Mutational analysis of a minibinder against a Pseudomonas Knr4/Smi1-like domain-containing protein

The surface that the binder covers on its target, a Knr4/Smi1-like domain-containing protein from Pseudomonas, consists mostly of strands and loops, with nonpolar side chains lying among charged ones. The binder is a three-helix protein of 64 residues. All structures and binding outcomes described here are computational predictions, not measurements.

Target sequence: MSYDKILNELGAESMSFETKRPSNCLPDDIKISESLNQLLDRFKTAIVFSNGAKFKTPKKMPIGDQDGFVFLDVIYGLAPDSNNIYYKNEMYANQIRGELYTFGESGGGDQFCINKNTEEVYYWYHEAKDDASSLFLIAPSFTSFFEQLTPDNDETDSKDDDGIVSAEFNF

Starting binder sequence: MSRREVFRALVAYHRELTKKGIQTPEAKEALYILLEYYEYGPDSGITPEELRAAIQQAEAIVAQ

Structure prediction before any mutation:
């Protein structure tokens, strides 16, 4: 599996989120890219990263930190909870251009998106003044994007390395 | 504490609760508070005191 090394390095694990509001998961409206679908099929729920996951943008952008990084906190999943990928795309349907779908987020509401037709990856800045300043092309494909993630945790990553861990919590 | 710092505490806490099989109401409440603050930040309605208590609970579980 081409993602095994990066998933282990980032400390990827499944995490369940309980719905605060009822949600309807509508799986038929989004053509998920094959590269992303491999992760969705593998994990039951949203994916989080115990070692962090940061991505260096290809050029300086206003969305990056002082070192040029944006941060991926969660990849949405298929469980019927608040981090369901179809639910999240329904939530943002009127805010993100229709050729894009969101697959993950950075804290505070920024979204990582894939173009349905090209598979290019965009960062969507939720506080942008207008649509022209909201989207930033950051990678040519999901695979390219995902394989370039690096941990944000410079503490020991050898303490208790079980690989991929999953669990569910009902709120 | 920043949202990102809260999220990292949340993820570490979730991992330890899973490993230890802890599902007490107290553990669930702290997890909910961290999650709510991560999602909404200052707009969550979570007070600084509530957040601090949730972080302390999470740190205690992770440290043991």

In helix 1 of the starting binder, R3 lies against target G108, F7 against target V48 and D73, V11 against target V48 and S50, and L10 and H14 against target M15. Binder R4 and R8 form salt bridges with target D152, and R15 with target E13. In helix 2, Y32 and L35 touch target K20 and F17, respectively, Y38 hydrogen-bonds to target D73, and E39 pairs with target K88. Each variant is made from, and compared with, the best design so far, called the parent. Residues belong to the binder unless marked as the target's.

Introduced into the starting binder, R4M, L10I and V11I are a predicted setback for binding. In the parent, R4 rests on target F71 and pairs with target D152, a salt bridge that methionine cannot make. The isoleucines stay nonpolar but change the shapes presented to target M15 and V48. The variant cannot be placed confidently, so either charge or fit could be responsible, and the parent is kept.

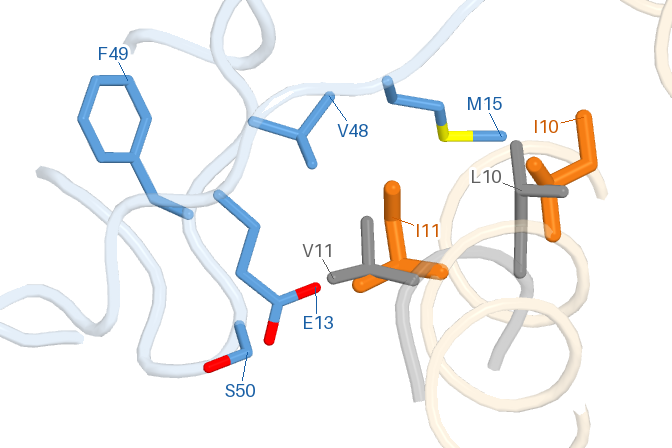
V11I and L10I near target M15, V48 and S50, with old side chains in gray, new ones in orange and target residues in blue. The close-ups each come from a single predicted structure, whose polar contacts are dashed; some don't hold up in repeat predictions, and the text doesn't count them.

Versus the parent, the R4D and H14Y variant is predicted to be the weaker binder. Aspartate puts a negative charge where R4 pairs with target D152, and tyrosine adds bulk where H14 meets target M15. Repulsion and crowding are both plausible, but no reliable pose emerges to distinguish them.

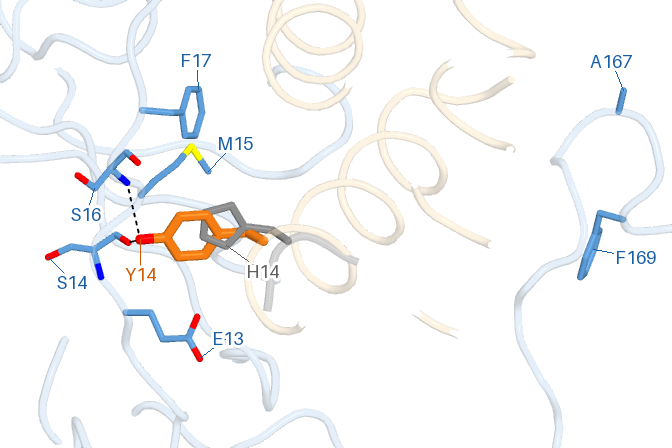
H14Y beside target M15, S16 and F17.

With R4H and V11M, the modelled complex seems more loosely bound, and its geometry is uncertain. Histidine is shorter than arginine and mostly uncharged, making it a poorer partner for target D152. Methionine may also be too long for the place V11 occupies against target V48 and S50.

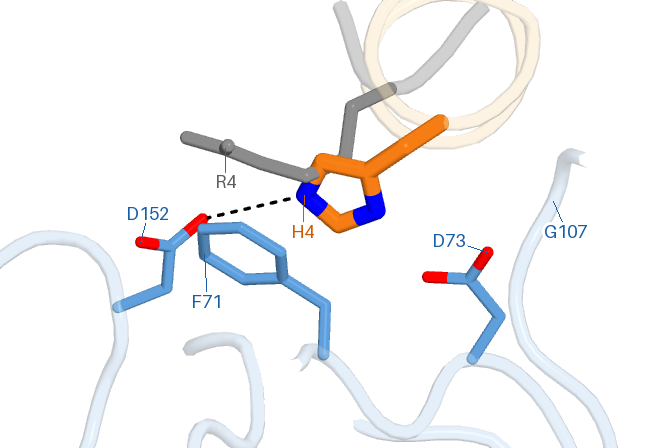
R4H with target F71, D73, G107 and D152.

The Y13L and I61L variant is predicted to engage the target more strongly than the parent does. Whereas Y13 has no persistent target contact, L13 lies against target F171, a suitable partner for a nonpolar side chain. Position 61, in helix 3, makes no steady contact before or after. The pose shifts, and L10 leaves target M15. The new contact may explain the gain, although neither mutation is tested alone. Both are carried forward in the new parent.

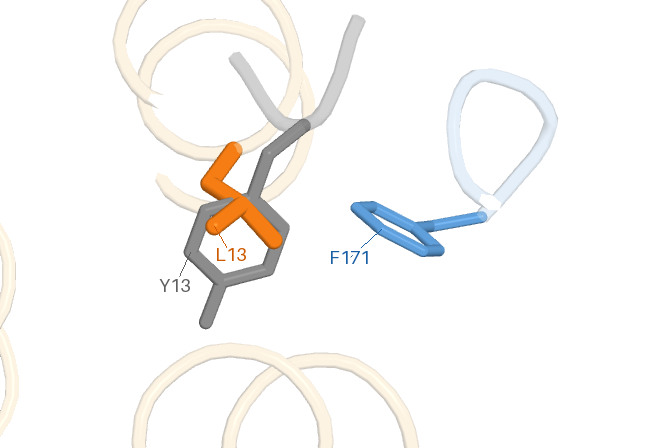
Y13L beside target F171.

Introduced into this parent, M1Y and Y38N are expected to set binding back. The terminal M1 has no regular partner, but Y38 hydrogen-bonds to target D73 and lies against target E105 and G107. Asparagine can form hydrogen bonds yet lacks the ring's reach and surface. That is the likelier cause, although the variant has no dependable pose.

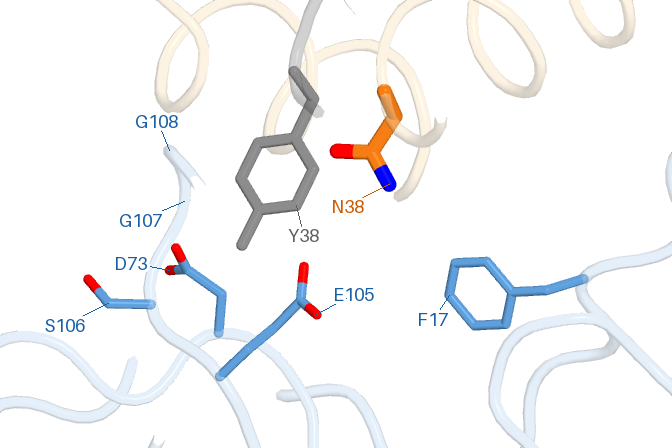
Y38N among target D73, E105, G107 and G108.

Against the parent, the L13V and E39Q variant is computed to be the weaker binder, and its placement is unresolved. Valine shortens the side chain that reaches target F171. Glutamine removes the charge that pairs with target K88, and any relief of the repulsion between E39 and nearby target E105 appears insufficient to compensate.

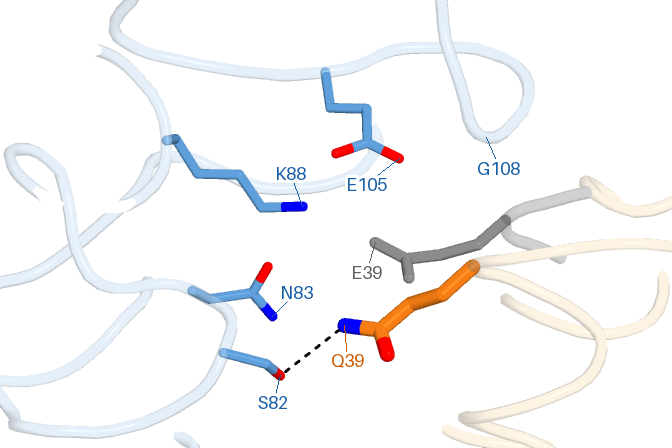
E39Q near target N83, K88 and E105.

With R3K, L35F and E59D, the predicted complex seems more loosely bound. In the parent, R3 hydrogen-bonds to the backbone of target G108, L35 touches target F17, and E59 in helix 3 touches target F171. Each mutation preserves charge or nonpolar character while altering size, which suggests that shape matters at one or more sites. No convincing pose is available to show which.

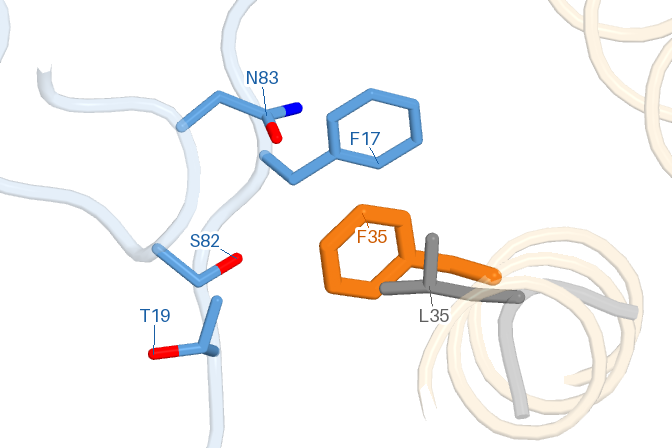
L35F with target F17, T19, S82 and N83.

The E16Q and L61E variant is predicted to engage the target less strongly than the parent does. Neither position contacts the target steadily in the parent, and the variant's pose is uncertain, so contacts do not explain the result. A charge in place of L61 might disturb the binder's own helical packing.

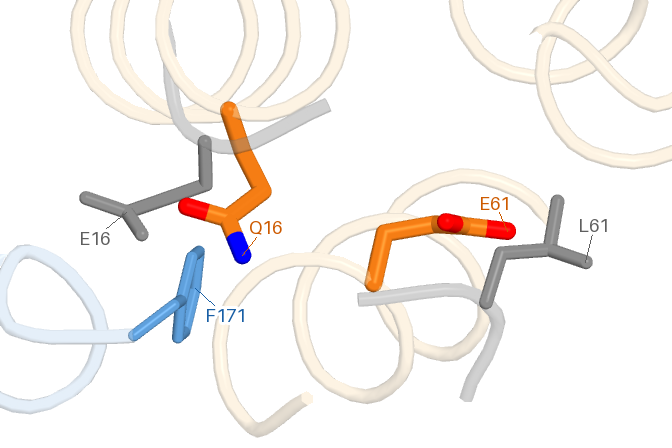
E16Q and L61E laid onto the parent's pose, with target F171.

Introduced together, R4I, L13K and E39H are a large predicted setback for binding. They remove the charges that pair with target D152 and K88, and put a charged side chain where leucine meets target F171. The variant has no trustworthy placement, but disturbing these separate sites at once could account for the size of the loss.

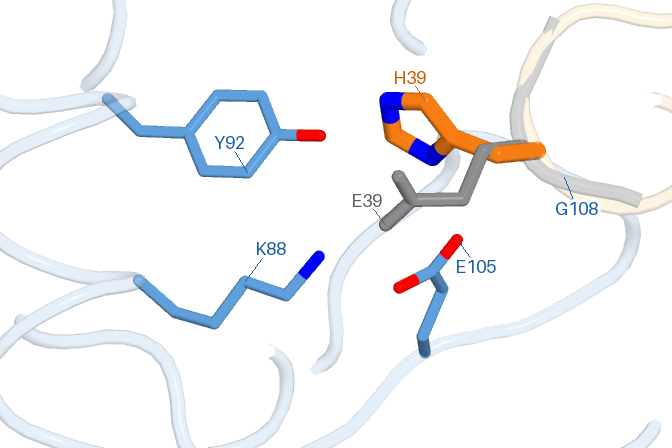
E39H laid onto the parent's pose, near target K88, Y92 and E105.

Versus the parent, the M1D and V11W variant is expected to be much the weaker binder. M1 has no lasting contact, whereas V11 sits against target M15 and V48. Tryptophan is probably too bulky for that space, although the new geometry is undetermined and the added charge at position 1 may contribute.

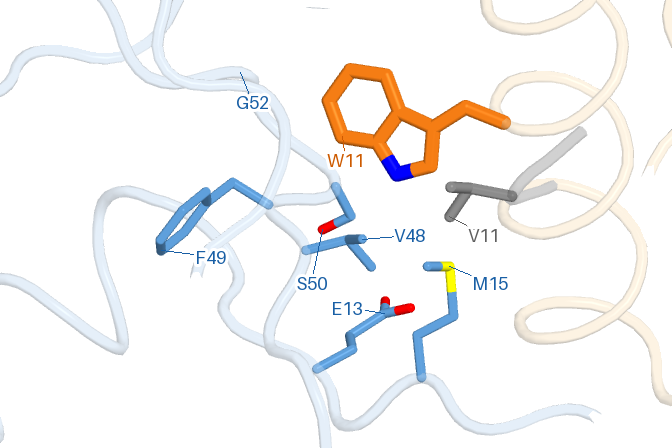
V11W among target M15, V48, F49 and S50.

With H14Q and Y40F, the modelled complex seems far more tightly bound. Q14 keeps both interactions of the histidine, touching target M15 and hydrogen-bonding to the backbone of target S16. In the loop after helix 2, Y40 has no steady contact, but F40 meets target M91, a nonpolar neighbour that may suit a ring without a hydroxyl. Elsewhere, R4 gains a salt bridge with target D73, E29 gains one with target K20, and K28 reaches target E18. E39 is no longer close to the like charge of target E105, while R8 loses its hydrogen bond to the backbone of target D152. The benefit may therefore be spread across the interface and cannot be assigned to either mutation. This variant becomes the parent.

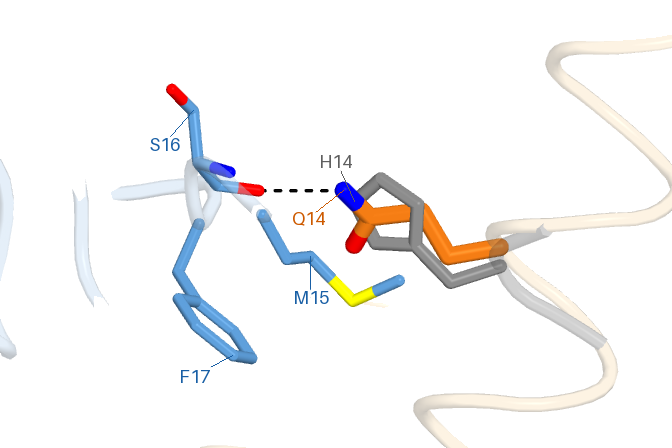
H14Q beside target M15, S16 and F17.

The V6M, L34M and E36D variant is predicted to engage the target more strongly than this parent does. E36, in helix 2, only grazes target R21, whereas the shorter D36 rests against it and forms a salt bridge. Positions 6 and 34 have no steady target contact in either design, though they could act through the binder's fold. The pose shifts, bringing R4 onto target G107, V11 onto target F17 and R15 against target E13. In exchange, F7 leaves target V48, K28 leaves target E18, and Y38 loses its hydrogen bond to target D73. The new salt bridge is a plausible contributor, and all three mutations pass into the parent.

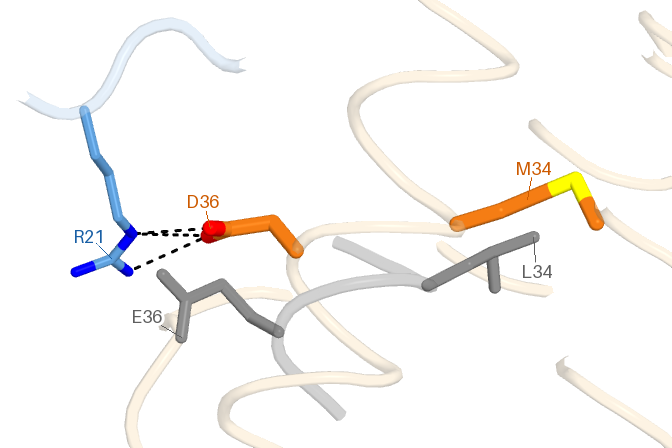
E36D and L34M, shown with target R21.

Introduced into this binder, E29A and L35V are a major setback for computed binding. Alanine gives up the salt bridge to target K20, while valine still touches target F17 but is smaller than leucine and less favourable in a helix. Either change could be costly. New contacts, including a salt bridge from R3 to target E105 and a hydrogen bond from D36 to target T19, do not make up the difference.

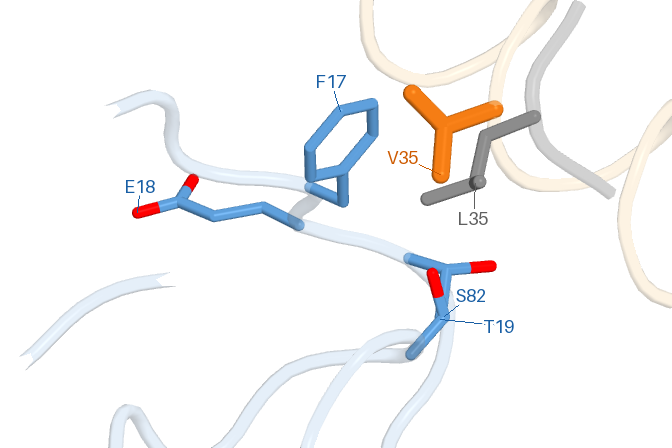
L35V near target F17, E18, T19 and S82.

Relative to the parent, the R4W and Q14S variant is predicted to be a far weaker binder, with no well-defined pose. In the parent, R4 lies against target F71 and G107 and pairs with target D73, which the uncharged tryptophan cannot do. Serine is probably too short to reproduce the contacts of Q14 with target M15 and S16.

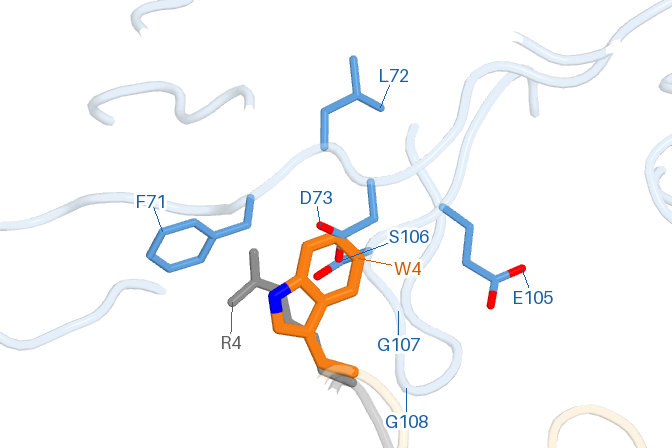
R4W laid onto the parent's pose, among target F71, D73 and G107.

With M6V, D36E and F40Y, each a return to the starting residue, the modelled complex seems much more loosely bound. Position 6 still has no regular partner, E36 keeps the salt bridge to target R21, and Y40 touches target R21, as F40 does in this parent, while adding a hydrogen bond to target Y87. Y38 loses its hydrogen bond to the backbone of target G108. These modest contact changes do not readily explain so large a loss.

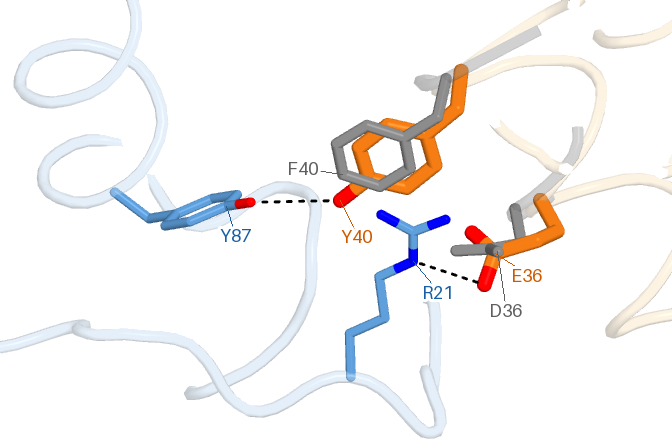
D36E and F40Y with target R21 and Y87.

The M1Y and F40K variant is expected to engage the target far less strongly than the parent does. Y1 gains contacts along target E168 to F171, including a backbone hydrogen bond. K40, however, places a positive charge near target R21, where phenylalanine lay against it. D36 loses its salt bridge to that arginine, and the backbone hydrogen bond from Y38 moves from target G108 to G107. Disruption around target R21 probably outweighs whatever the new terminal contacts offer.

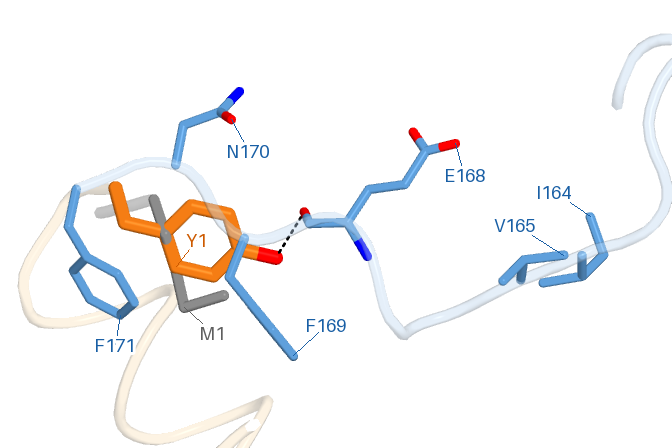
M1Y alongside target E168, F169, N170 and F171.

Introduced into the parent, R3S and Y37I are a large predicted setback for binding. S3 still touches target G108 but lacks the arginine's hydrogen bond to its backbone. R15 no longer lies against target E13, although Y32 gains contact with target E18. Position 37 has no consistent target contact with either side chain, so the loss may reflect the missing hydrogen bond, an effect of isoleucine on helix 2, or both.

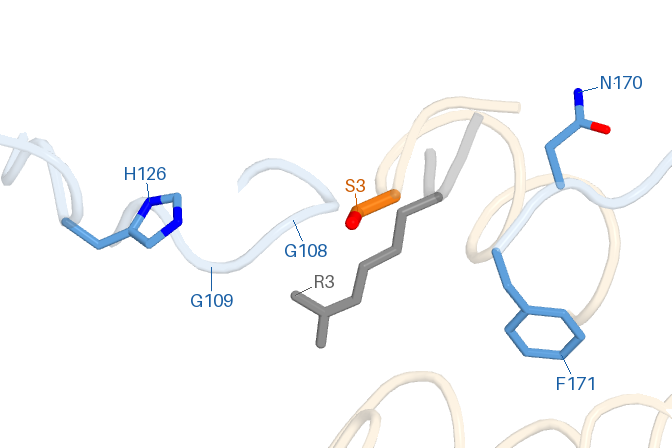
R3S near target G108, G109 and H126.

The best design overall is the parent established by V6M, L34M and E36D, which also carries Y13L, I61L, H14Q and Y40F. It is predicted to bind far better than the starting design, and its interface is modelled with confidence.

Final binder sequence: MSRREMFRALVALQRELTKKGIQTPEAKEALYIMLDYYEFGPDSGITPEELRAAIQQAEALVAQ

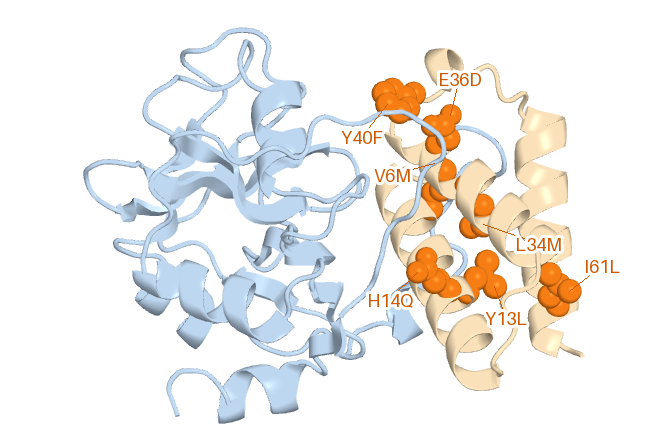
The final complex, with the target in pale blue, the binder in pale orange and side chains that differ from the start as orange spheres.

The predictions favor a binder that covers target M15, F17, V48 and V74 with nonpolar side chains of suitable size: an aromatic ring at F7, a compact residue at V11 and leucine at position 35. Around them, they favor side chains long enough to hydrogen-bond to the target backbone, with Q14 reaching target S16, and R3 and Y38 reaching target G108. Y38 also hydrogen-bonds to target E105. The charges divide by helix. In helix 1, R4, R8 and R15 pair with target D73, E155 and E13, respectively, while in helix 2, E29, D36 and E39 pair with target K20, R21 and K88. An uncharged ring, F40, lies against target R21.

The predictions disfavor variants that replace R4, enlarge V11, shorten R3 or Y38, neutralize E29 or E39, or put a positive charge beside target R21. These preferences are inferred from mutations made in combination, and the roles of F7, R8 and R15 rest on modelled contacts alone. Extra contacts do not by themselves mean tighter predicted binding, and the favored designs add them while keeping the nonpolar centre and its complementary charges.